# Mutating a nanobody against a putative metal-binding protein

The target is a putative metal-binding protein from Novispirillum itersonii.

Target sequence: MTTEIIVCETCRHPDGTREKDGRTGGDALTETLRDAVASEDGIVIRTMKCLMACDRNCTAHVRAPGKMAYTLGRLSAEDESAGALLEYVRAYQKSETGVVPFRDWPQGVKGKFVSRAPAIGYDG

Starting nanobody, numbered sequentially along the chain: QVQLQESGGGLVQPGGSLRLSCAASGSTFGIEYMGWYRQAPGKQRELVAAITRFGDIDYADSVKGRFTISRDNAKNTVYLQMNSLKPEDTAVYYCTAGDYLRGKPYWGQGTQVTVSS

Predicted starting complex, target first:
Amino acid sequence: MTTEIIVCETCRHPDGTREKDGRTGGDALTETLRDAVASEDGIVIRTMKCLMACDRNCTAHVRAPGKMAYTLGRLSAEDESAGALLEYVRAYQKSETGVVPFRDWPQGVKGKFVSRAPAIGYDG
Amino acid sequence: QVQLQESGGGLVQPGGSLRLSCAASGSTFGIEYMGWYRQAPGKQRELVAAITRFGDIDYADSVKGRFTISRDNAKNTVYLQMNSLKPEDTAVYYCTAGDYLRGKPYWGQGTQVTVSS
């Protein structure tokens, strides 16, 4: 079972800067996440052009089959931010529903949730 | 720029009840979660209960079944109903909130709860 992190390609860095070293916030975040994730972790880093949350840059969407999916914002490529996202995603992997108890939220993701979506087939 | 105002602490006998309230004011539109932590003398501050804007609730194992957190979104107020209180619940209880814009939690000044014969 694969958990996806889908990063917004076109996001600015959280400080509003469009590019640093020729990379958007999304490009930089994607590179950092790919460098930190081993192939056996069950985590796939994907990108798309826009997650429709431009004022919350940089954004990423976390999903897996049968689980609540979440979009987070104000993420950066800095090790603390990307590391917090990955800690959160590892807790998400262990959750059967995709809901991570508040006690397990890393400090770096508190305050960063933008939205959520239910799994396909959710009956309420 | 969120301010948290706690109330409801006090002295109570074992087995008694208290209800804590925490009202958030200021720029409250981005509040993602509110909750309660506590700190007893000589101990680390620990989570008691939290409620997210999604409605998800988390309790410390030591208070499950005895404490209930609830939120009035219209008033930006969180409540902690504490029943069946025990001496080990004695602590300063801190309200906390976090929002999207700040990245650090807001904290109240704390309210003392003392459970003693």

All structures and binding outcomes here are computed predictions, not measurements.

## Round 1

Q: The binder's Arg102, in CDR3, has no steady contact with the target. Hypothetically, would R102D make binding worse or better?

A: Neither, by prediction, so the starting sequence remains the working design. Asp102 only grazes target Arg74, probably too lightly for the charge reversal to matter.

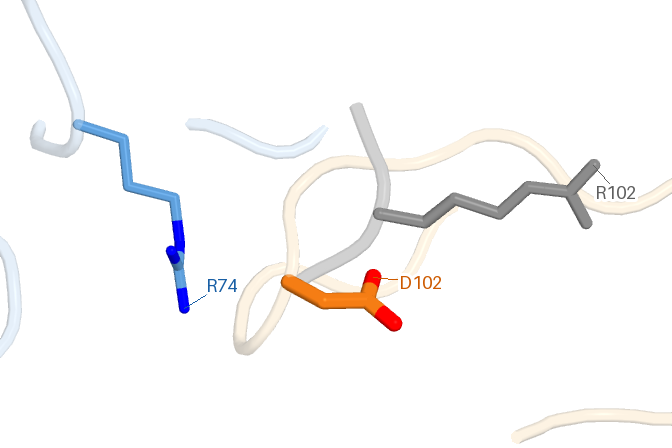
R102D near target Arg74, with the old side chain gray, the new one orange and target residues blue. Here and below, any dashes link polar atoms that lie close in one sampled model; the discussion ignores those that don't recur across predictions.

## Round 2

Q: The binder's Asp56, in CDR2, forms a salt bridge with target Arg116. Is any binding penalty predicted from D56V?

A: Yes, a penalty, and the mutation is dropped. The variant cannot be placed reliably on the target, plausibly because valine has no charge to pair with the arginine.

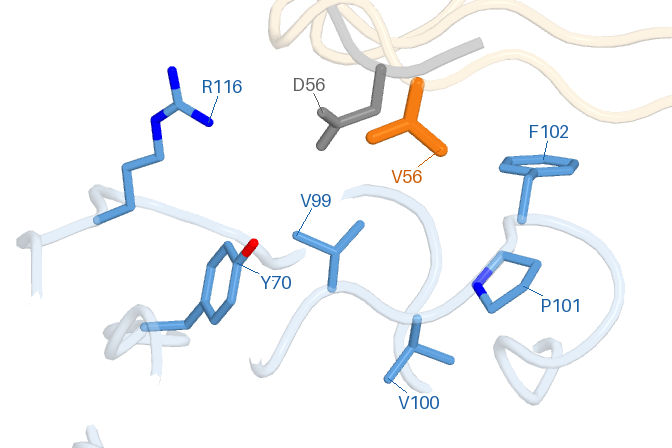
D56V with target Tyr70, Val99 and Arg116.

## Round 3

Q: The binder's Glu32, in CDR1, lies against target Trp105, Gly111 and Phe113 and hydrogen-bonds to the target backbone from Gly111 to Phe113. Its Tyr100, in CDR3, rests on target Arg56 and makes a backbone hydrogen bond to target Arg74. Can E32D with Y100F be regarded as beneficial?

A: No, the pair is predicted to be detrimental. No dependable binding position emerges. Aspartate may be too short to reach the target backbone, though this round alone cannot separate the mutations.

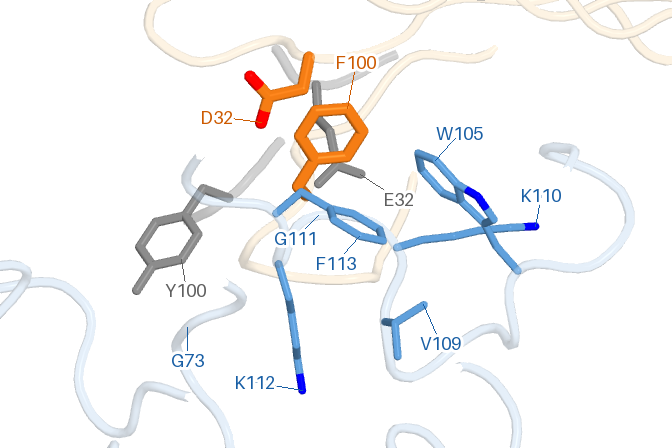
E32D and Y100F with target Gly73, Trp105, Gly111 and Phe113.

## Round 4

Q: E32K puts lysine in place of the binder's backbone-bonding glutamate. Can this variant out-bind the working design?

A: No, it is predicted to fall short. Its placement is uncertain, but lysine cannot accept hydrogen bonds from backbone amides as glutamate can, which may explain the loss.

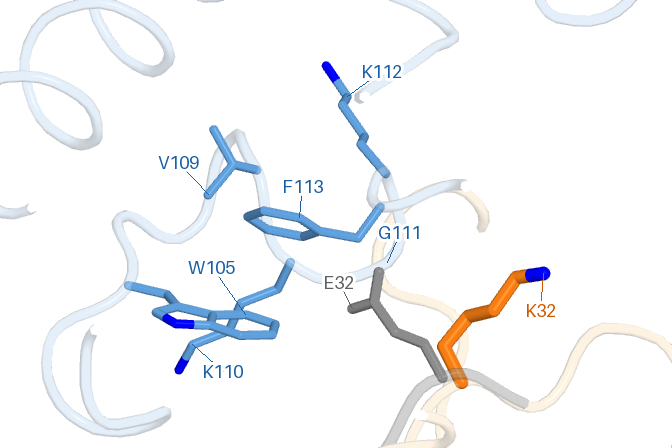
E32K with target Trp105, Gly111, Lys112 and Phe113.

## Round 5

Q: The binder's Phe54, in CDR2, contacts target Tyr70, Phe113, Ser115 and Arg116, with a backbone hydrogen bond to that arginine. Would F54W make modelled binding worse or better?

A: Better, and F54W joins the working design. Trp54 keeps target Phe113 and Arg116 and reaches target Trp105, giving up the other contacts and the hydrogen bond. The larger ring probably fits this aromatic patch more fully.

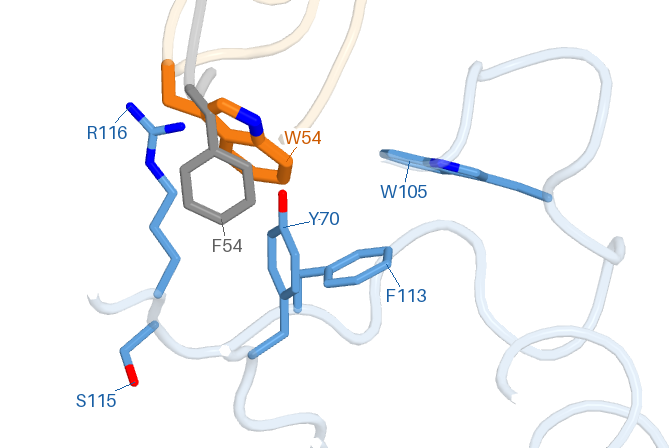
F54W with target Tyr70, Trp105, Phe113 and Arg116.

## Round 6

Q: The binder's Pro105, in CDR3, just brushes target Gln107. Is any binding penalty expected from P105M?

A: Yes, a large one. The variant has no well-defined position, and so light an original contact does not explain the result.

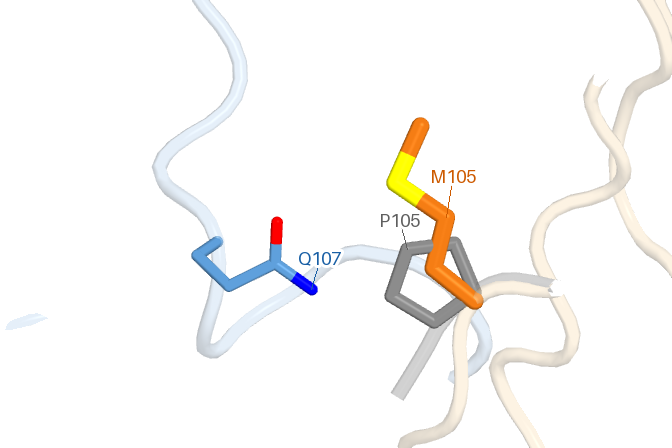
P105M beside target Gln107.

## Round 7

Q: The binder's Tyr33, in CDR1, sits against target Phe102 and Lys110. Can Y33Q be regarded as beneficial for engaging the target?

A: No, it is computed to be highly detrimental. The complex becomes uncertain. Glutamine presumably cannot replace the broad ring that covers the target's phenylalanine and lysine.

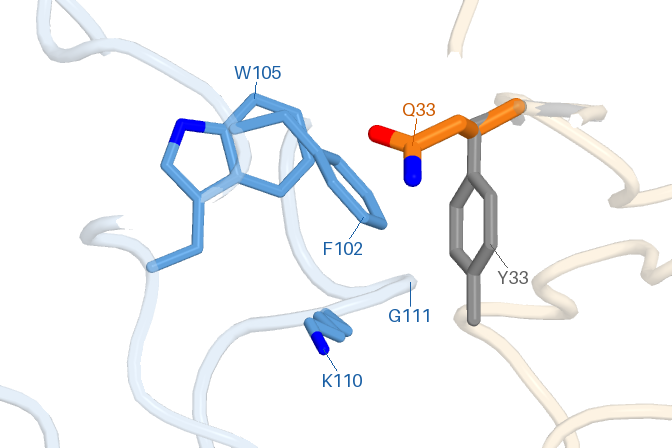
Y33Q with target Phe102, Trp105 and Lys110.

## Round 8

Q: The binder's Asp56 now only skims target Tyr70 and Val99, while its Tyr100 still meets target Arg56 and Arg74. Can a variant with D56R and Y100W out-bind the working design?

A: No, it falls far short in the prediction. No trustworthy arrangement results. Positive charge near target Arg116 or extra bulk at binder position 100 could each be responsible.

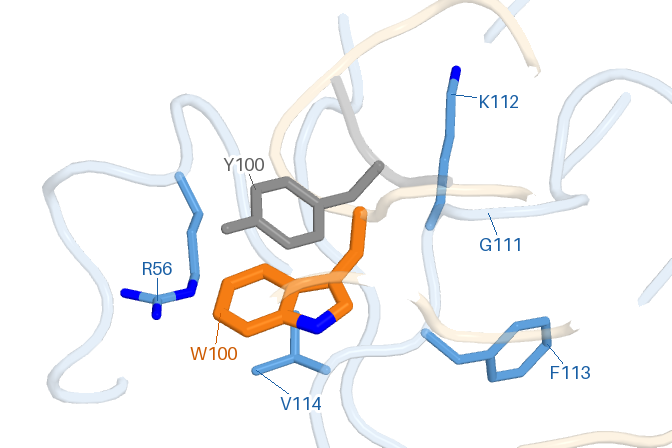
Y100W with target Arg56, Gly111 and Phe113.

## Round 9

Q: The binder's Glu32 still holds the target backbone beside the rings of target Trp105 and Phe113. Hypothetically, would E32Y make binding worse or better?

A: Far worse, by prediction. The binder finds no convincing position. Despite the aromatic neighbours, tyrosine is probably too bulky and cannot reproduce the carboxylate's hydrogen bonds.

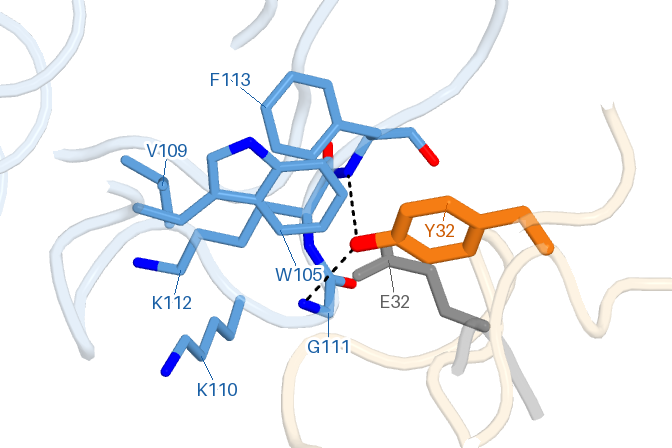
E32Y with target Trp105, Gly111 and Phe113.

## Round 10

Q: E32R replaces that same binder glutamate, bonded to target Gly111, Lys112 and Phe113. Is there any binding penalty?

A: Yes, a predicted penalty. Arg32 leans on target Phe113 and hydrogen-bonds to the backbone of target Phe113 and Val114, while binder Arg102 gains a backbone hydrogen bond to target Arg74. These apparently do not repay the lost contacts with target Trp105, Gly111 and Lys112.

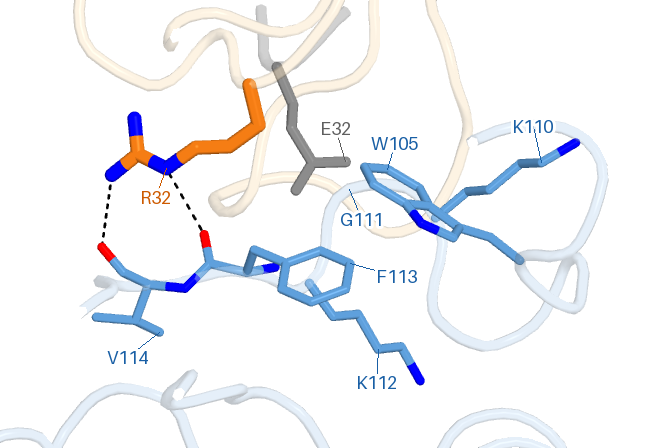
E32R with target Trp105, Phe113 and Val114.

## Round 11

Q: The binder's Trp54 contacts target Trp105, Phe113 and Arg116, and its Tyr100 contacts target Arg56 and Arg74. Can W54F with Y100F be considered beneficial?

A: No, the pair is modelled as detrimental. Phe54 resumes its original contacts and Phe100 keeps those of tyrosine, so undoing round 5 is the likely cause. This variant has a defined position and differs from round 3's only in retaining Glu32, which implicates E32D there.

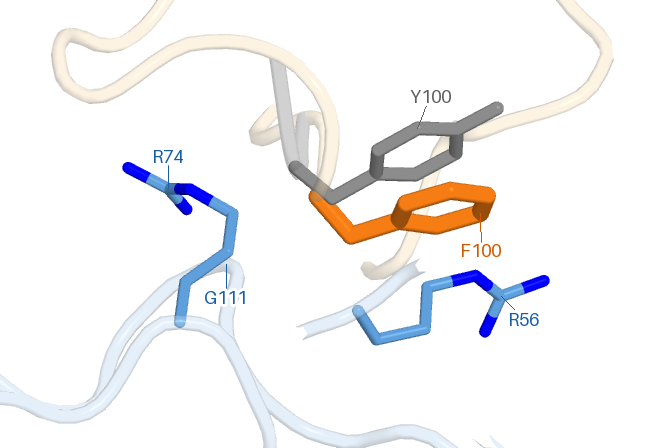
Y100F with target Arg56, Arg74 and Gly111.

## Round 12

Q: The binder's Glu32 grips the target backbone, whereas its Leu101, in CDR3, makes no lasting contact. Can a variant with E32Y and L101R out-bind the working design?

A: No, its predicted binding falls far short. Its placement is unresolved. E32Y alone does similar harm, so L101R evidently offers no rescue.

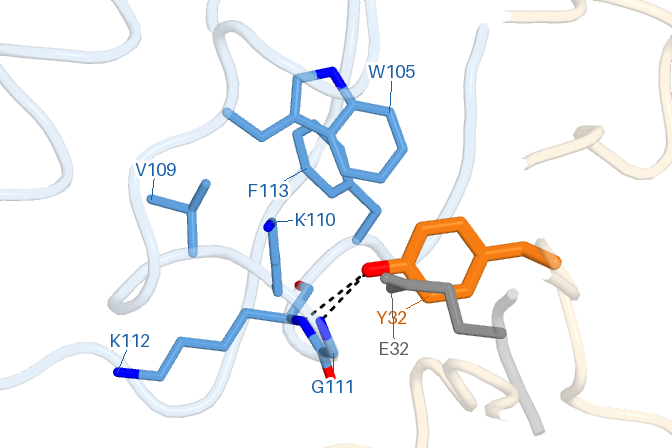
E32Y with target Trp105, Lys110 and Phe113.

## Round 13

Q: E32T puts a small polar residue where the binder's glutamate bonds to target Gly111 through Phe113. Would computed binding be worse or better?

A: Far worse. No reliable complex emerges. Threonine can form hydrogen bonds, but is probably too short to span that stretch of backbone.

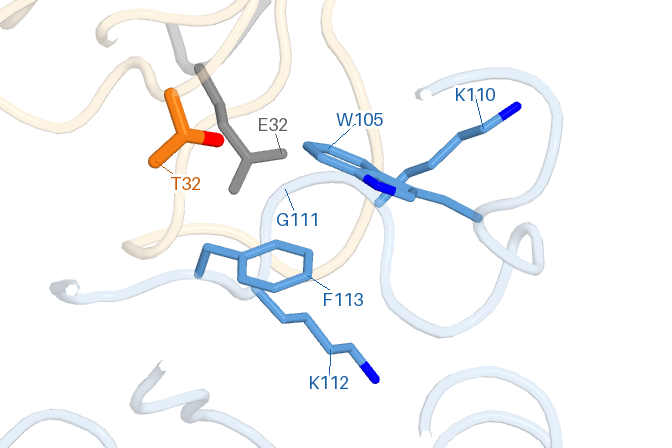
E32T with target Gly111, Lys112 and Phe113.

## Round 14

Q: The binder's Tyr100 rests on target Arg56 and bonds through its backbone to target Arg74, while its Arg102 has no steady partner. Is any binding penalty predicted from Y100N with R102D?

A: None; it's a bonus, and both mutations join the working design. Asn100 lightly touches target Arg56, Arg74 and Gly111, Asp102 grazes target Lys110, and binder Leu101 takes over the backbone hydrogen bond to target Arg74. A slimmer, more negative CDR3 may suit this basic surface. R102D is neutral in round 1, but Y100N is untested alone, so the credit belongs to the pair.

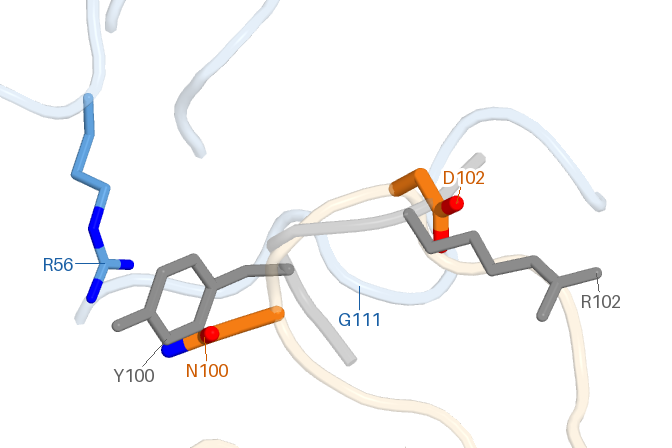
Y100N and R102D with target Arg56 and Gly111.

## Round 15

Q: The binder's Asp58, in CDR2, contacts target Pro101 and Arg103, hydrogen-bonds to the backbone of target Phe102 and Arg103, and forms a salt bridge with that arginine. Can D58Q be regarded as beneficial?

A: No, it is predicted to be detrimental. Gln58 merely lies against target Pro101 and Phe102. Binder Tyr33, Tyr37 and Thr52 gain contacts with target Trp105, Lys110 and Phe102 respectively, but these seemingly cannot offset the lost salt bridge and backbone bonds.

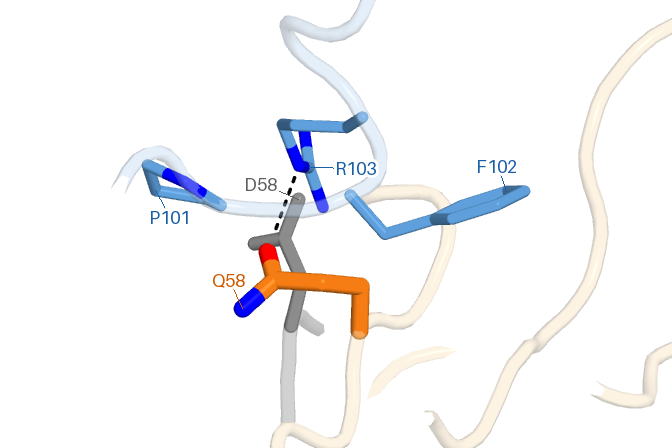
D58Q with target Pro101, Phe102 and Arg103.

## Round 16

Q: With CDR3 altered, the binder's Glu32 keeps its hydrogen bonds to target Gly111 through Phe113. Can the E32Y variant out-bind this working design?

A: No, it is predicted to fall far short. Its position is again unsettled, suggesting that the new CDR3 does not relieve the need for glutamate.

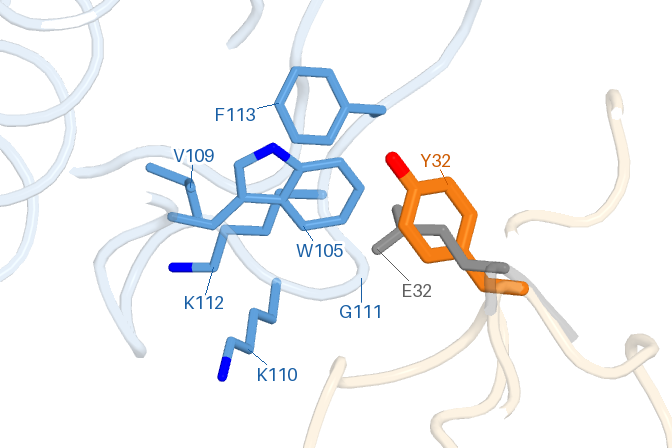
E32Y with target Trp105, Gly111, Lys112 and Phe113.

## Round 17

Q: The binder's Pro105 still only brushes target Gln107. Hypothetically, would P105N make binding worse or better?

A: Better, by prediction, and P105N joins the working design. Asn105 lies against target Lys110 and hydrogen-bonds to its backbone. Binder Tyr37 gains a hydrogen bond to that lysine, and binder Asn100 gains bonds to target Arg56 and the backbone of target Phe113, while binder Asp58 loses contact with target Pro101. Since methionine does harm here, the gain probably comes from asparagine's small polar side chain more than from removing proline.

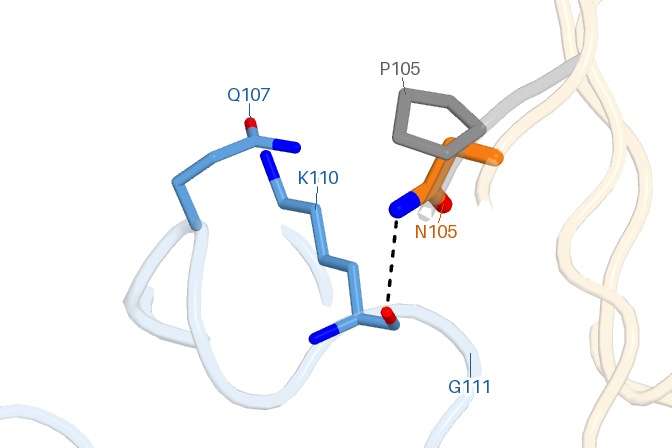
P105N with target Gln107, Lys110 and Gly111.

## Round 18

Q: The binder's Trp54 covers target Trp105, Phe113 and Arg116, and its Asp58 holds target Arg103 by a salt bridge and a hydrogen bond. Is any binding penalty expected from W54E with D58W?

A: Yes, a large one, and both mutations are dropped. The variant has no credible placement. Losing the aromatic packing, the salt bridge or both could explain this.

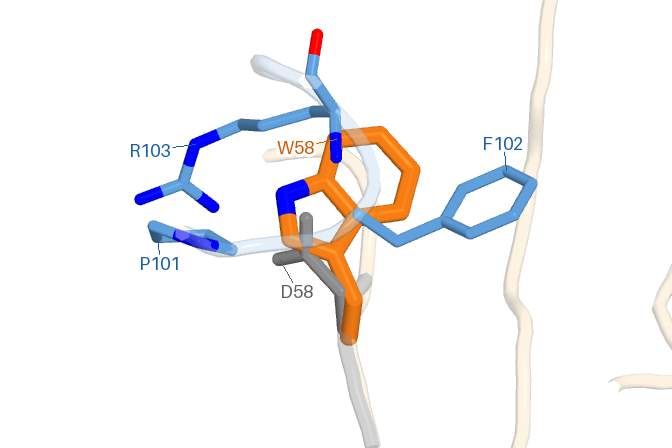
D58W with target Pro101, Phe102 and Arg103.

## What the target wants

The best design carries F54W, Y100N, R102D and P105N. It is predicted to bind far better than the starting nanobody, with a confidently modelled interface.

Final sequence: QVQLQESGGGLVQPGGSLRLSCAASGSTFGIEYMGWYRQAPGKQRELVAAITRWGDIDYADSVKGRFTISRDNAKNTVYLQMNSLKPEDTAVYYCTAGDNLDGKNYWGQGTQVTVSS

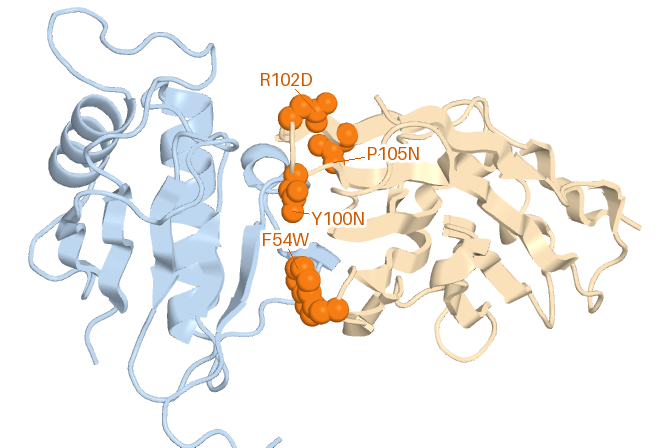
The final complex, with the target pale blue, the binder pale orange and side chains that differ from the start as orange spheres.

In the binder's CDR1, the predictions favor Glu32, whose long acidic side chain reaches the target backbone from Gly111 to Phe113, and the ring of Tyr33 against target Phe102 and Lys110. In CDR2 they favor the large aromatic Trp54 over target Trp105, Phe113 and Arg116, and the acidic Asp58 paired with target Arg103. Binder Tyr37, Leu47, Ala50 and Thr52 add contacts but are untested.

In CDR3 they favor small polar side chains: Asn100, introduced together with Asp102, beside target Arg56, and Asn105 at the backbone of target Lys110.

The predictions argue against shorter, aromatic or positive replacements for binder Glu32, glutamine at binder positions 33 or 58, and methionine at 105. Binder Asp56 is also best left alone, although its salt bridge is absent from the final interface. Overall, they favor meeting this basic, partly aromatic surface with well-placed acids, broad rings and hydrogen bonds to its exposed backbone.